The target is a thioredoxin family protein from Nocardia.

Target sequence: MPTLPLTPANFEAVITRHPIVLVDWWADWCGWCTRFAPVYESSAERHPDIVHGTVDAVAEEAMKNAAEVSAYPTLMAYREGLLVYNEAGYIDSESLEELVQNIKWLDMEKIRREFAEQHGAPADPYGAVVPAVPGATSRMAGLAPIPSRYGWPGL

Starting binder sequence: DFEEMAAYFERAFRKAKSPEERQYLMREIRKELKKLKGEERRELFQVILLGKFLFYFRNKRFYYFKKQ

Computed backbone of the complex, before any changes:
């Protein structure tokens, strides 16, 4: 299965309609992005049940700014509409496969329970993480800032 | 013992209040992950993903665009 280009027009729908979505944020001047592309494409072929999205951060500057992506490549992973992975940097095929397998095996009842305890109600992961398309005013659900400068603790 | 260690990290991620505490926990759990294979590695990897989710969620990073 080929990778899927993501734009403001389809990003929300893809995240909400598919159980697992990966997103590769790339820039055309980025050498490590070029090296990551075949790793990512191979994963997409191995896992046709997982959407392997791509975002051209140069072409989609507004999307990149709203997501606060500032290092490339950046890989994000959504499970049932919830962000469970967001890291900048190249990873190899073995590391990506391990990540995919662990996302598949993630205990989503536990994740949703943690979400509910913080909000006092069960999460609607598709509704809770489904932002408006950038530039579309009243459809704004908000993409959370993706903290390239704050990555998971100091890594 | 592995089960005690995994439970410790899970509780610690839930209790962590600051980015510095979470950074420390992530460094420590990754050291333990490197020592493991098979089922124990997979189980500890799950705790890592839970920790990442809690961090993103508490900082409103579970959305993929900044709310305007």
């Amino acid at each position: 299965m080929p990778t899927l280009p993501l734009t403001p027009a389809n990003f929300e729908a893809v995240i909400t309609r598919h159980p697992i979505v990966l997103v590769d944020w790339w820039a055309d001047w980025c050498g490590w992005c070029t090296r990551f592309a075949p790793v990512y494409e191979s994963s997409a072929e191995r896992h046709p049940d997982i959407v392997h999205g791509t975002v051209d951060a140069v072409a989609e500057e507004a999307m990149k700014n709203a997501a606060e992506v500032s290092a490339y490549p950046t890989l994000m992973a959504y499970r049932e509409g919830l962000l469970v992975y967001n890291e900048a940097g190249y990873i190899d095929s073995e590391s990506l496969e391990e990540l995919v397998q662990n996302i598949k095996w993630l205990d989503m009842e536990k994740i949703r329970r943690e979400f509910a305890e913080q909000h006092g109600a069960p999460a609607d992961p598709y509704g809770a993480v489904v932002p408006a398309v950038p530039g579309a005013t009243s459809r704004m659900a908000g993409l959370a800032p993706i903290p390239s400068r704050y990555g998971w603790p100091g890594l | 013992d592995f089960e005690e260690m995994a439970a410790y990290f899970e509780r610690a991620f839930r209790k962590a209040k600051s980015p510095e505490e979470r950074q420390y926990l992530m460094r420590e759990i990754r050291k333990e992950l490197k020592k493991l294979k098979g089922e124990e590695r997979r189980e500890l990897f799950q705790v890592i993903l839970l920790g990442k989710f809690l961090f993103y969620f508490r900082n409103k990073r579970f959305y993929y665009f900044k709310k305007q």

Every structure and outcome here is computed, so the verdicts reflect predictions and not measured affinities.

## Candidate 1: Phe13Trp/Arg14Lys

Both positions lie in the binder's first helix. Phe13 has no lasting contact with the target, while Arg14 lies against target Glu114, forms a salt bridge with it and sits near the like-charged Lys110. The predicted effect of Phe13Trp/Arg14Lys is to weaken binding, so the starting design remains the baseline.

Trp13 also stays off the target. Lys14 keeps the salt bridge but loses the packing, and as the binder shifts, its Leu49 leaves target Ile103. Arginine's broad, flat tip may fit better here, but either mutation could be responsible.

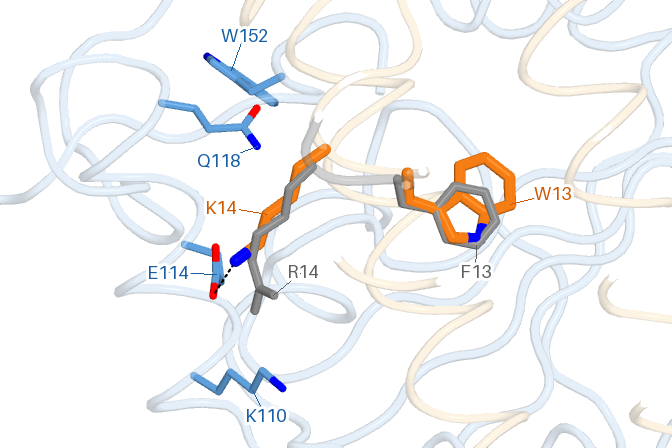
Arg14Lys and Phe13Trp with target Lys110, Glu114, Gln118 and Trp152; old side chains are gray, new ones orange and target residues blue. These views use one predicted model apiece and draw its polar contacts as dashes; the description keeps to bonds found in a majority of the models.

## Candidate 2: Phe13Leu/Arg27Gly

Neither Phe13 nor Arg27, in the binder's second helix, touches the target consistently. Phe13Leu/Arg27Gly is expected to lower affinity and is dropped.

The replacements make no steady contact either, yet the binder moves, and its Tyr64 and Phe65 lose target Phe11 and Ala66, respectively. The cause may be internal: glycine tends to destabilize helices, and Phe13 may support the fold.

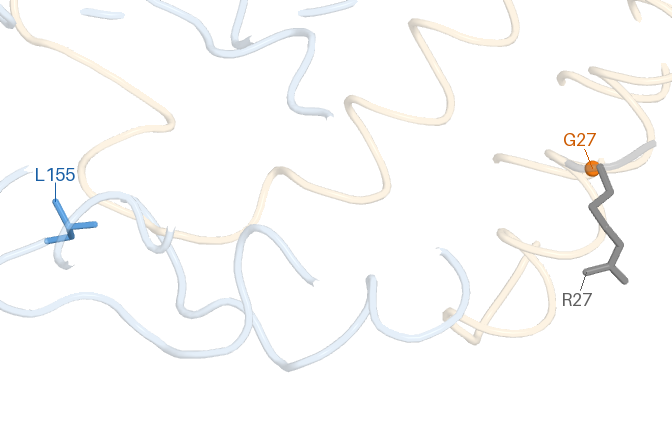
Arg27Gly with target Leu155.

## Candidate 3: Lys60Ile

Lys60 sits in the binder's tail, the loop following the third helix, with no steady partner on the target. Predicted binding with Lys60Ile worsens, and the baseline stands.

Ile60 only grazes target Glu68. Elsewhere, binder Arg42 leaves target Trp105, and binder Gln46 loses its hydrogen bond to the backbone of target Leu106. A hydrophobic side chain may suit this acidic neighbor less well than lysine does.

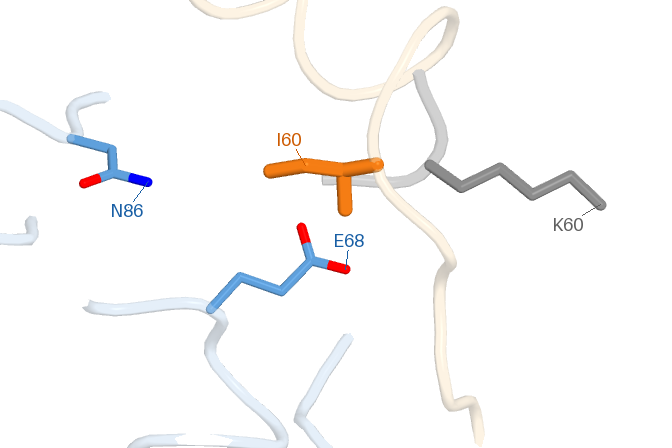
Lys60Ile with target Glu68 and Asn86.

## Candidate 4: Arg42Tyr/Tyr63Leu

Binder Arg42, in the third helix, rests on target Trp105, and Tyr63, in the tail, rests on target Val129. As a result of Arg42Tyr/Tyr63Leu, computed affinity decreases, so neither is kept.

Tyr42 lies against target Asn102 and Trp105 and hydrogen bonds to the latter's backbone. Leu63, however, merely brushes the target, binder Phe65 loses target Met63 and Ala66, and Gln46 again loses its bond to target Leu106. These losses may outweigh the local gain.

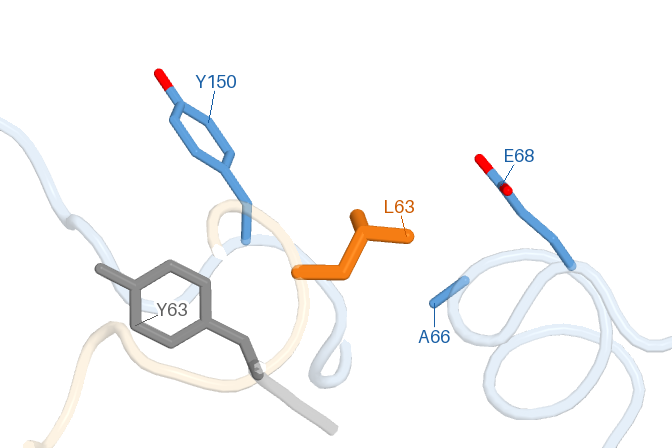
Tyr63Leu with target Ala66, Glu68 and Tyr150, the old binder overlaid on the new pose.

## Candidate 5: Lys60Leu/Phe62Leu

In the binder's tail, Lys60 has no steady contact, whereas Phe62 leans on target Phe115 and Val129. What Lys60Leu/Phe62Leu does to modelled binding is weaken it, leaving the baseline unchanged.

Leu60 scarcely reaches target Glu68, Leu62 has no stable partner, and Gln46 once more loses its bond to target Leu106. The resemblance to Lys60Ile suggests that a hydrophobic residue at position 60 contributes, though losing the ring at 62 may matter too.

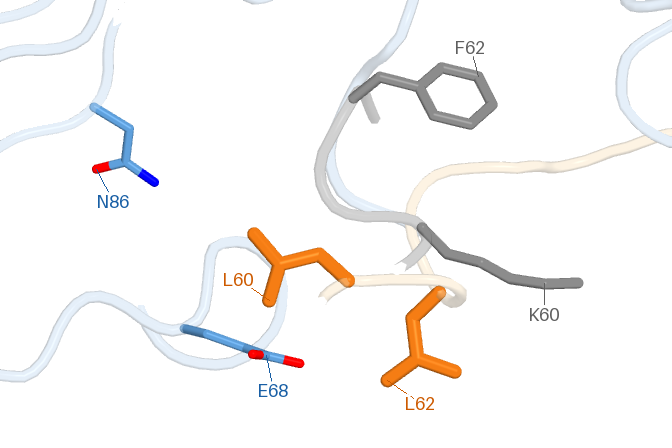
Phe62Leu and Lys60Leu with target Glu68 and Asn86, the old binder overlaid on the new pose.

## Candidate 6: Phe57Gln

Binder Phe57, just past the third helix, contacts Phe115, Gln118 and His119 on a target helix. Phe57Gln is expected to raise affinity, and this design becomes the baseline.

Gln57 still lies against target Phe115 and His119 and adds a hydrogen bond to Gln118. This patch is partly polar, so an amide that can both pack and hydrogen bond plausibly suits it better than a phenyl ring.

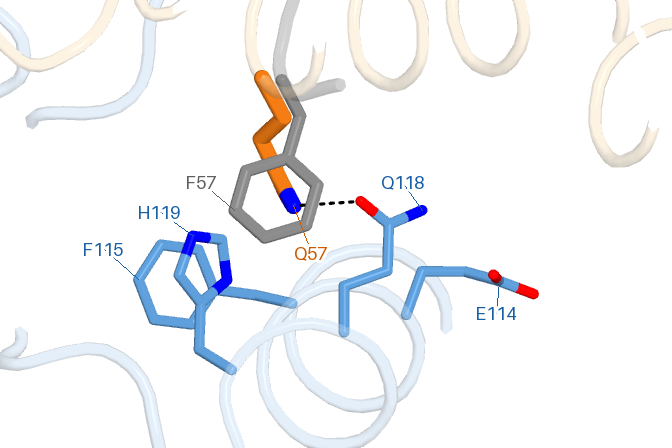
Phe57Gln with target Glu114, Phe115, Gln118 and His119.

## Candidate 7: Arg41Asp

Arg41, in the binder's third helix, lies along target Glu98 and forms a salt bridge with it. Predicted binding with Arg41Asp worsens sharply, and the mutation is discarded.

No reliable bound arrangement emerges, so there are no new contacts to inspect. The likely cause is charge reversal: aspartate removes the attraction to target Glu98 and puts a repelling carboxylate in its place.

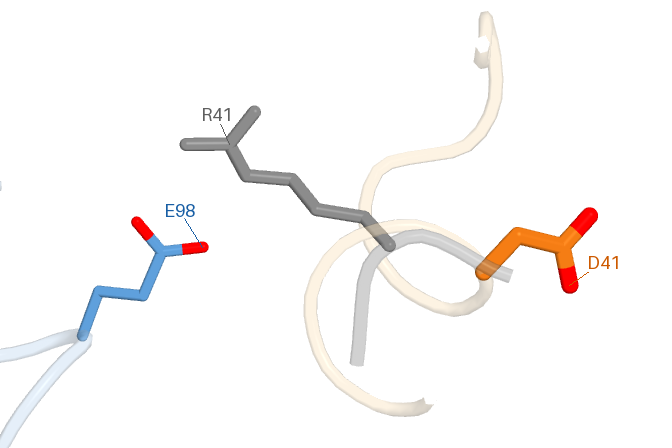
Arg41Asp with target Glu98, the variant overlaid on the earlier design's pose.

## Candidate 8: Leu49Ala

Leu49, further along the same binder helix, nestles against target Asn102, Ile103 and Leu106. As a result of Leu49Ala, expected affinity falls steeply, so leucine stays.

Here too the binder cannot be placed with confidence. Alanine favors helices, which makes lost packing the more likely explanation: its methyl group is probably too small to fill the space beside the target's hydrophobic side chains.

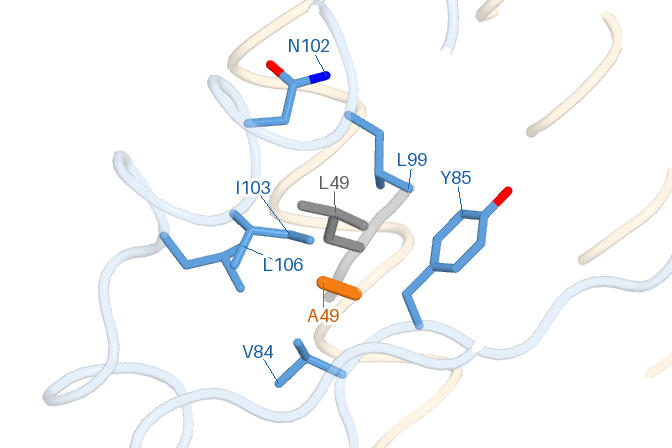
Leu49Ala with target Val84, Tyr85, Leu99, Asn102, Ile103 and Leu106.

## Candidate 9: Lys52His

Binder Lys52 reaches from the third helix to a target strand, touching Tyr85 and forming a salt bridge with Glu87. The predicted effect of Lys52His is to strengthen binding, and it joins Phe57Gln in the baseline.

His52 lies along the strand from target Val84 to Glu87 and hydrogen bonds to Glu87, which also gains a salt bridge with binder Arg22. Binder Tyr56 gives up some of its hold on the strand. The compact polar ring seems to offer a broader fit while still giving the glutamate a partner.

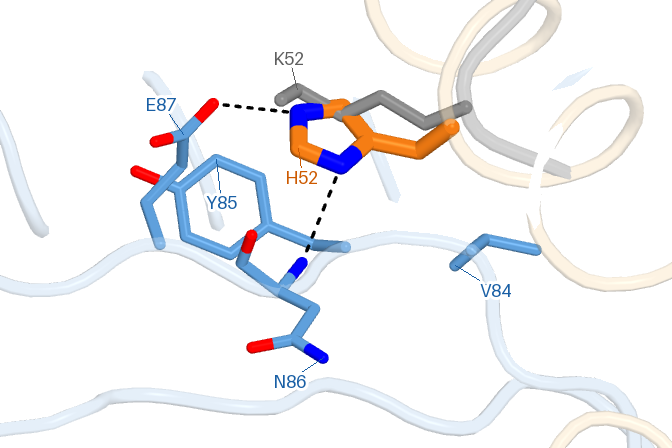
Lys52His with target Val84, Tyr85, Asn86 and Glu87.

## Candidate 10: Gln46Tyr

Gln46, in the binder's third helix, hydrogen bonds to both the side chain and backbone of target Asn102 and touches Leu106. Gln46Tyr is expected to lower affinity greatly and is not kept.

Tyr46 rests on target Leu106 and Ile111, but the bonds to Asn102 are gone, as is the salt bridge between binder Glu10 and target Lys110. Glutamine's amide can donate and accept hydrogen bonds at a reach that the bulky ring apparently cannot match.

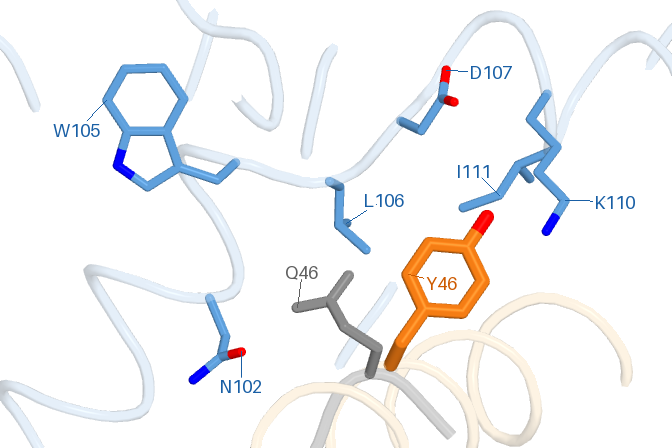
Gln46Tyr with target Asn102, Trp105, Leu106, Asp107, Lys110 and Ile111.

## Candidate 11: Phe62Glu

In the current baseline, binder Phe62 has moved to lie on target Ala66, Ala67, Glu68 and Leu83. Modelled binding with Phe62Glu holds about level, and the baseline is retained.

Glu62 finds no steady partner, and binder Arg22 loses its bridge to target Glu87. That so much contact can vanish with little effect suggests this part of the tail contributes little in this design.

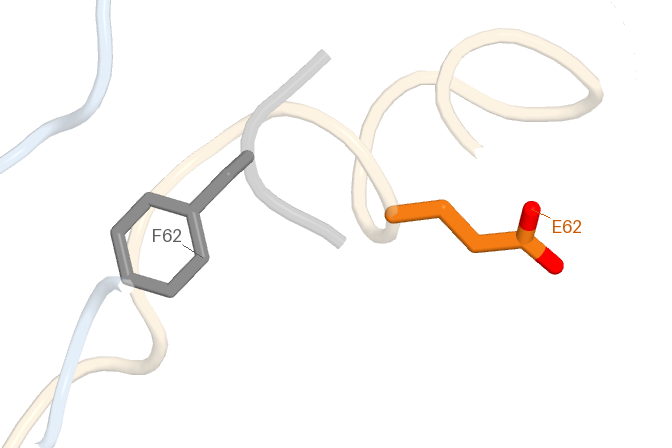
Phe62Glu, the old binder overlaid on the new pose, with no target residue close enough to draw.

## Candidate 12: Phe45Lys

Phe45, in the binder's third helix, covers target Glu98, Leu99 and Asn102. As a result of Phe45Lys, predicted affinity drops sharply, and the mutation is set aside.

Lys45 still touches target Glu98 and Asn102 but misses Leu99, and it forms no salt bridge despite the nearby acid. The site probably needs a broad nonpolar face over the leucine, which a thin, charged chain cannot supply.

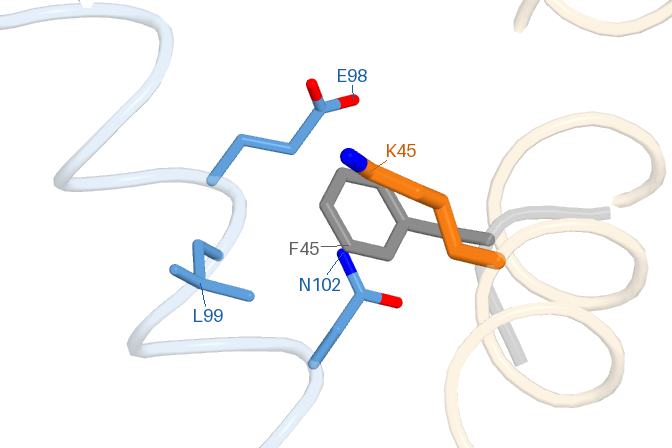
Phe45Lys with target Glu98, Leu99 and Asn102.

## Candidate 13: Lys67Gly

Lys67, next to the binder's C-terminal residue, makes no lasting contact with the target. What Lys67Gly does to computed binding is leave it essentially as is, so the baseline stays.

Gly67 is equally unengaged. Glycine is probably tolerated at this loose end because there is no helix to disrupt and no contact to lose.

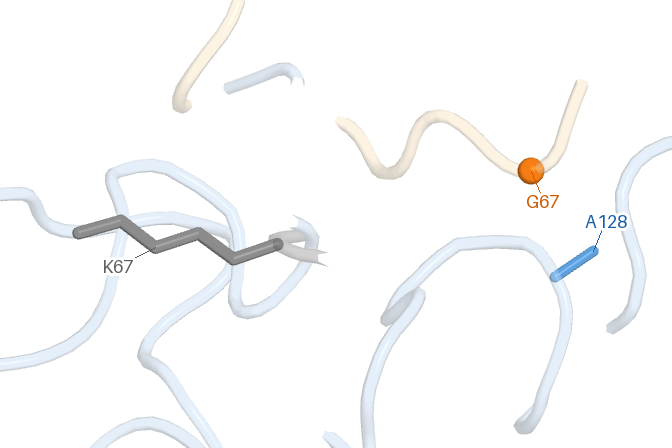
Lys67Gly with target Ala128, the old binder overlaid on the new pose.

## Candidate 14: Tyr64Lys/Lys67Glu

In the binder's tail, Tyr64 now only brushes target Val129, and Lys67 remains free. Tyr64Lys/Lys67Glu is expected to leave affinity roughly intact and is not carried forward.

Lys64 settles against target Glu12, while Glu67 finds no partner. Binder Phe62 gains target Met76, and binder Leu54 loses target Glu114. The tail appears able to trade one peripheral contact for another with little net effect.

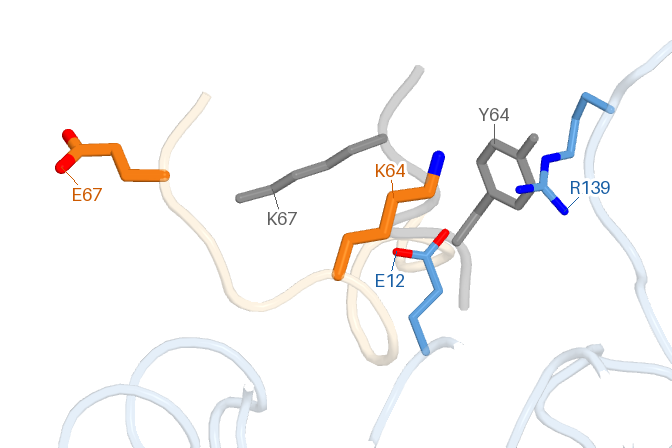
Tyr64Lys and Lys67Glu with target Glu12 and Arg139, the old binder overlaid on the new pose.

## Candidate 15: Met26Ala

Met26, in the binder's second helix, makes only glancing contact with target Glu87. Predicted binding with Met26Ala worsens, so methionine is kept.

Ala26 no longer reaches the target, binder Arg61 picks up target Glu68, and the pose holds. These small changes do not explain the decline; methionine may help pack the binder's own helices.

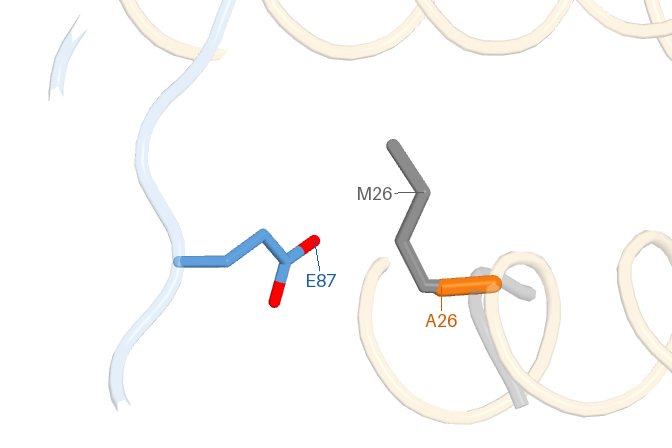
Met26Ala with target Glu87.

## Candidate 16: Phe45Tyr/Leu50Phe

Both sites are in the binder's third helix. Phe45 covers target Glu98, Leu99 and Asn102, while Leu50 hardly reaches target Lys110 and Ile111. As a result of Phe45Tyr/Leu50Phe, expected affinity increases, and both mutations enter the baseline.

Tyr45 keeps the same partners, including the Leu99 that lysine missed. Phe50 lies firmly against target Lys110, Ile111 and Glu114, although binder Arg22 loses its bridge to target Glu87. The larger ring may fill a gap, but neither mutation is tested alone, so the gain belongs to the pair.

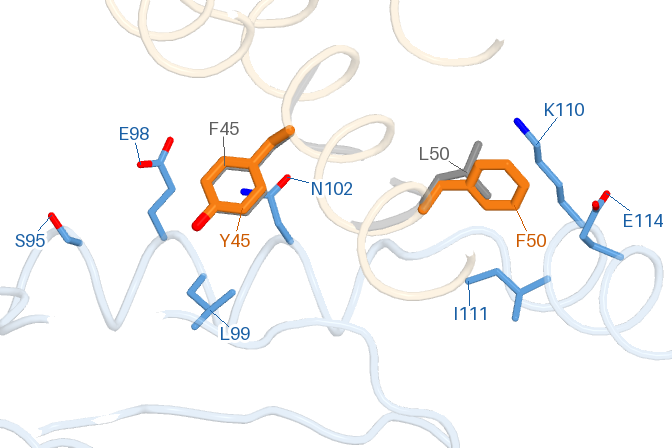
Phe45Tyr and Leu50Phe with target Ser95, Glu98, Leu99, Asn102, Lys110, Ile111 and Glu114.

## The resulting design

The best design overall carries Phe45Tyr/Leu50Phe/Lys52His/Phe57Gln. It is predicted to bind far better than the starting design, with a confidently modelled interface.

Final binder sequence: DFEEMAAYFERAFRKAKSPEERQYLMREIRKELKKLKGEERRELYQVILFGHFLFYQRNKRFYYFKKQ

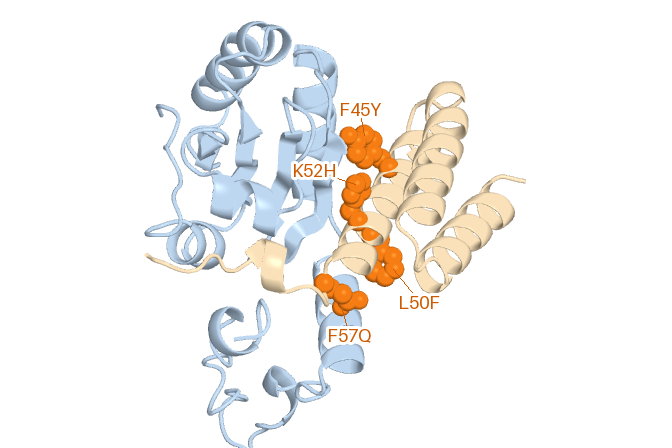
The whole final complex, with the target pale blue, the binder pale orange and side chains that differ from the start as orange spheres.

## What this target asks of a binder

The predictions favor an interface carried by the binder's third helix. They call for a positive charge at 41 facing target Glu98, an aromatic ring at 45 over target Leu99, an amide at 46 bonding to target Asn102, and a leucine-sized hydrophobe at 49 against target Ile103 and Leu106. Phenylalanine at 50, tested only alongside Tyr45, extends the packing to target Ile111. Binder Phe53 also contacts target Leu82, Ile111 and Phe115, but is never varied.

Toward the edges, the predictions favor polar side chains that also pack: histidine at 52 along the target strand from Val84 to Glu87, and glutamine at 57 beside target Gln118.

They disfavor an acid at 41, lysine at 45, tyrosine at 46, alanine at 49 or 26, and hydrophobic replacements for Lys60. Binder positions 62, 64 and 67 appear more forgiving, but the tail as a whole is not free to change, and even residues that hardly touch the target can affect predicted binding.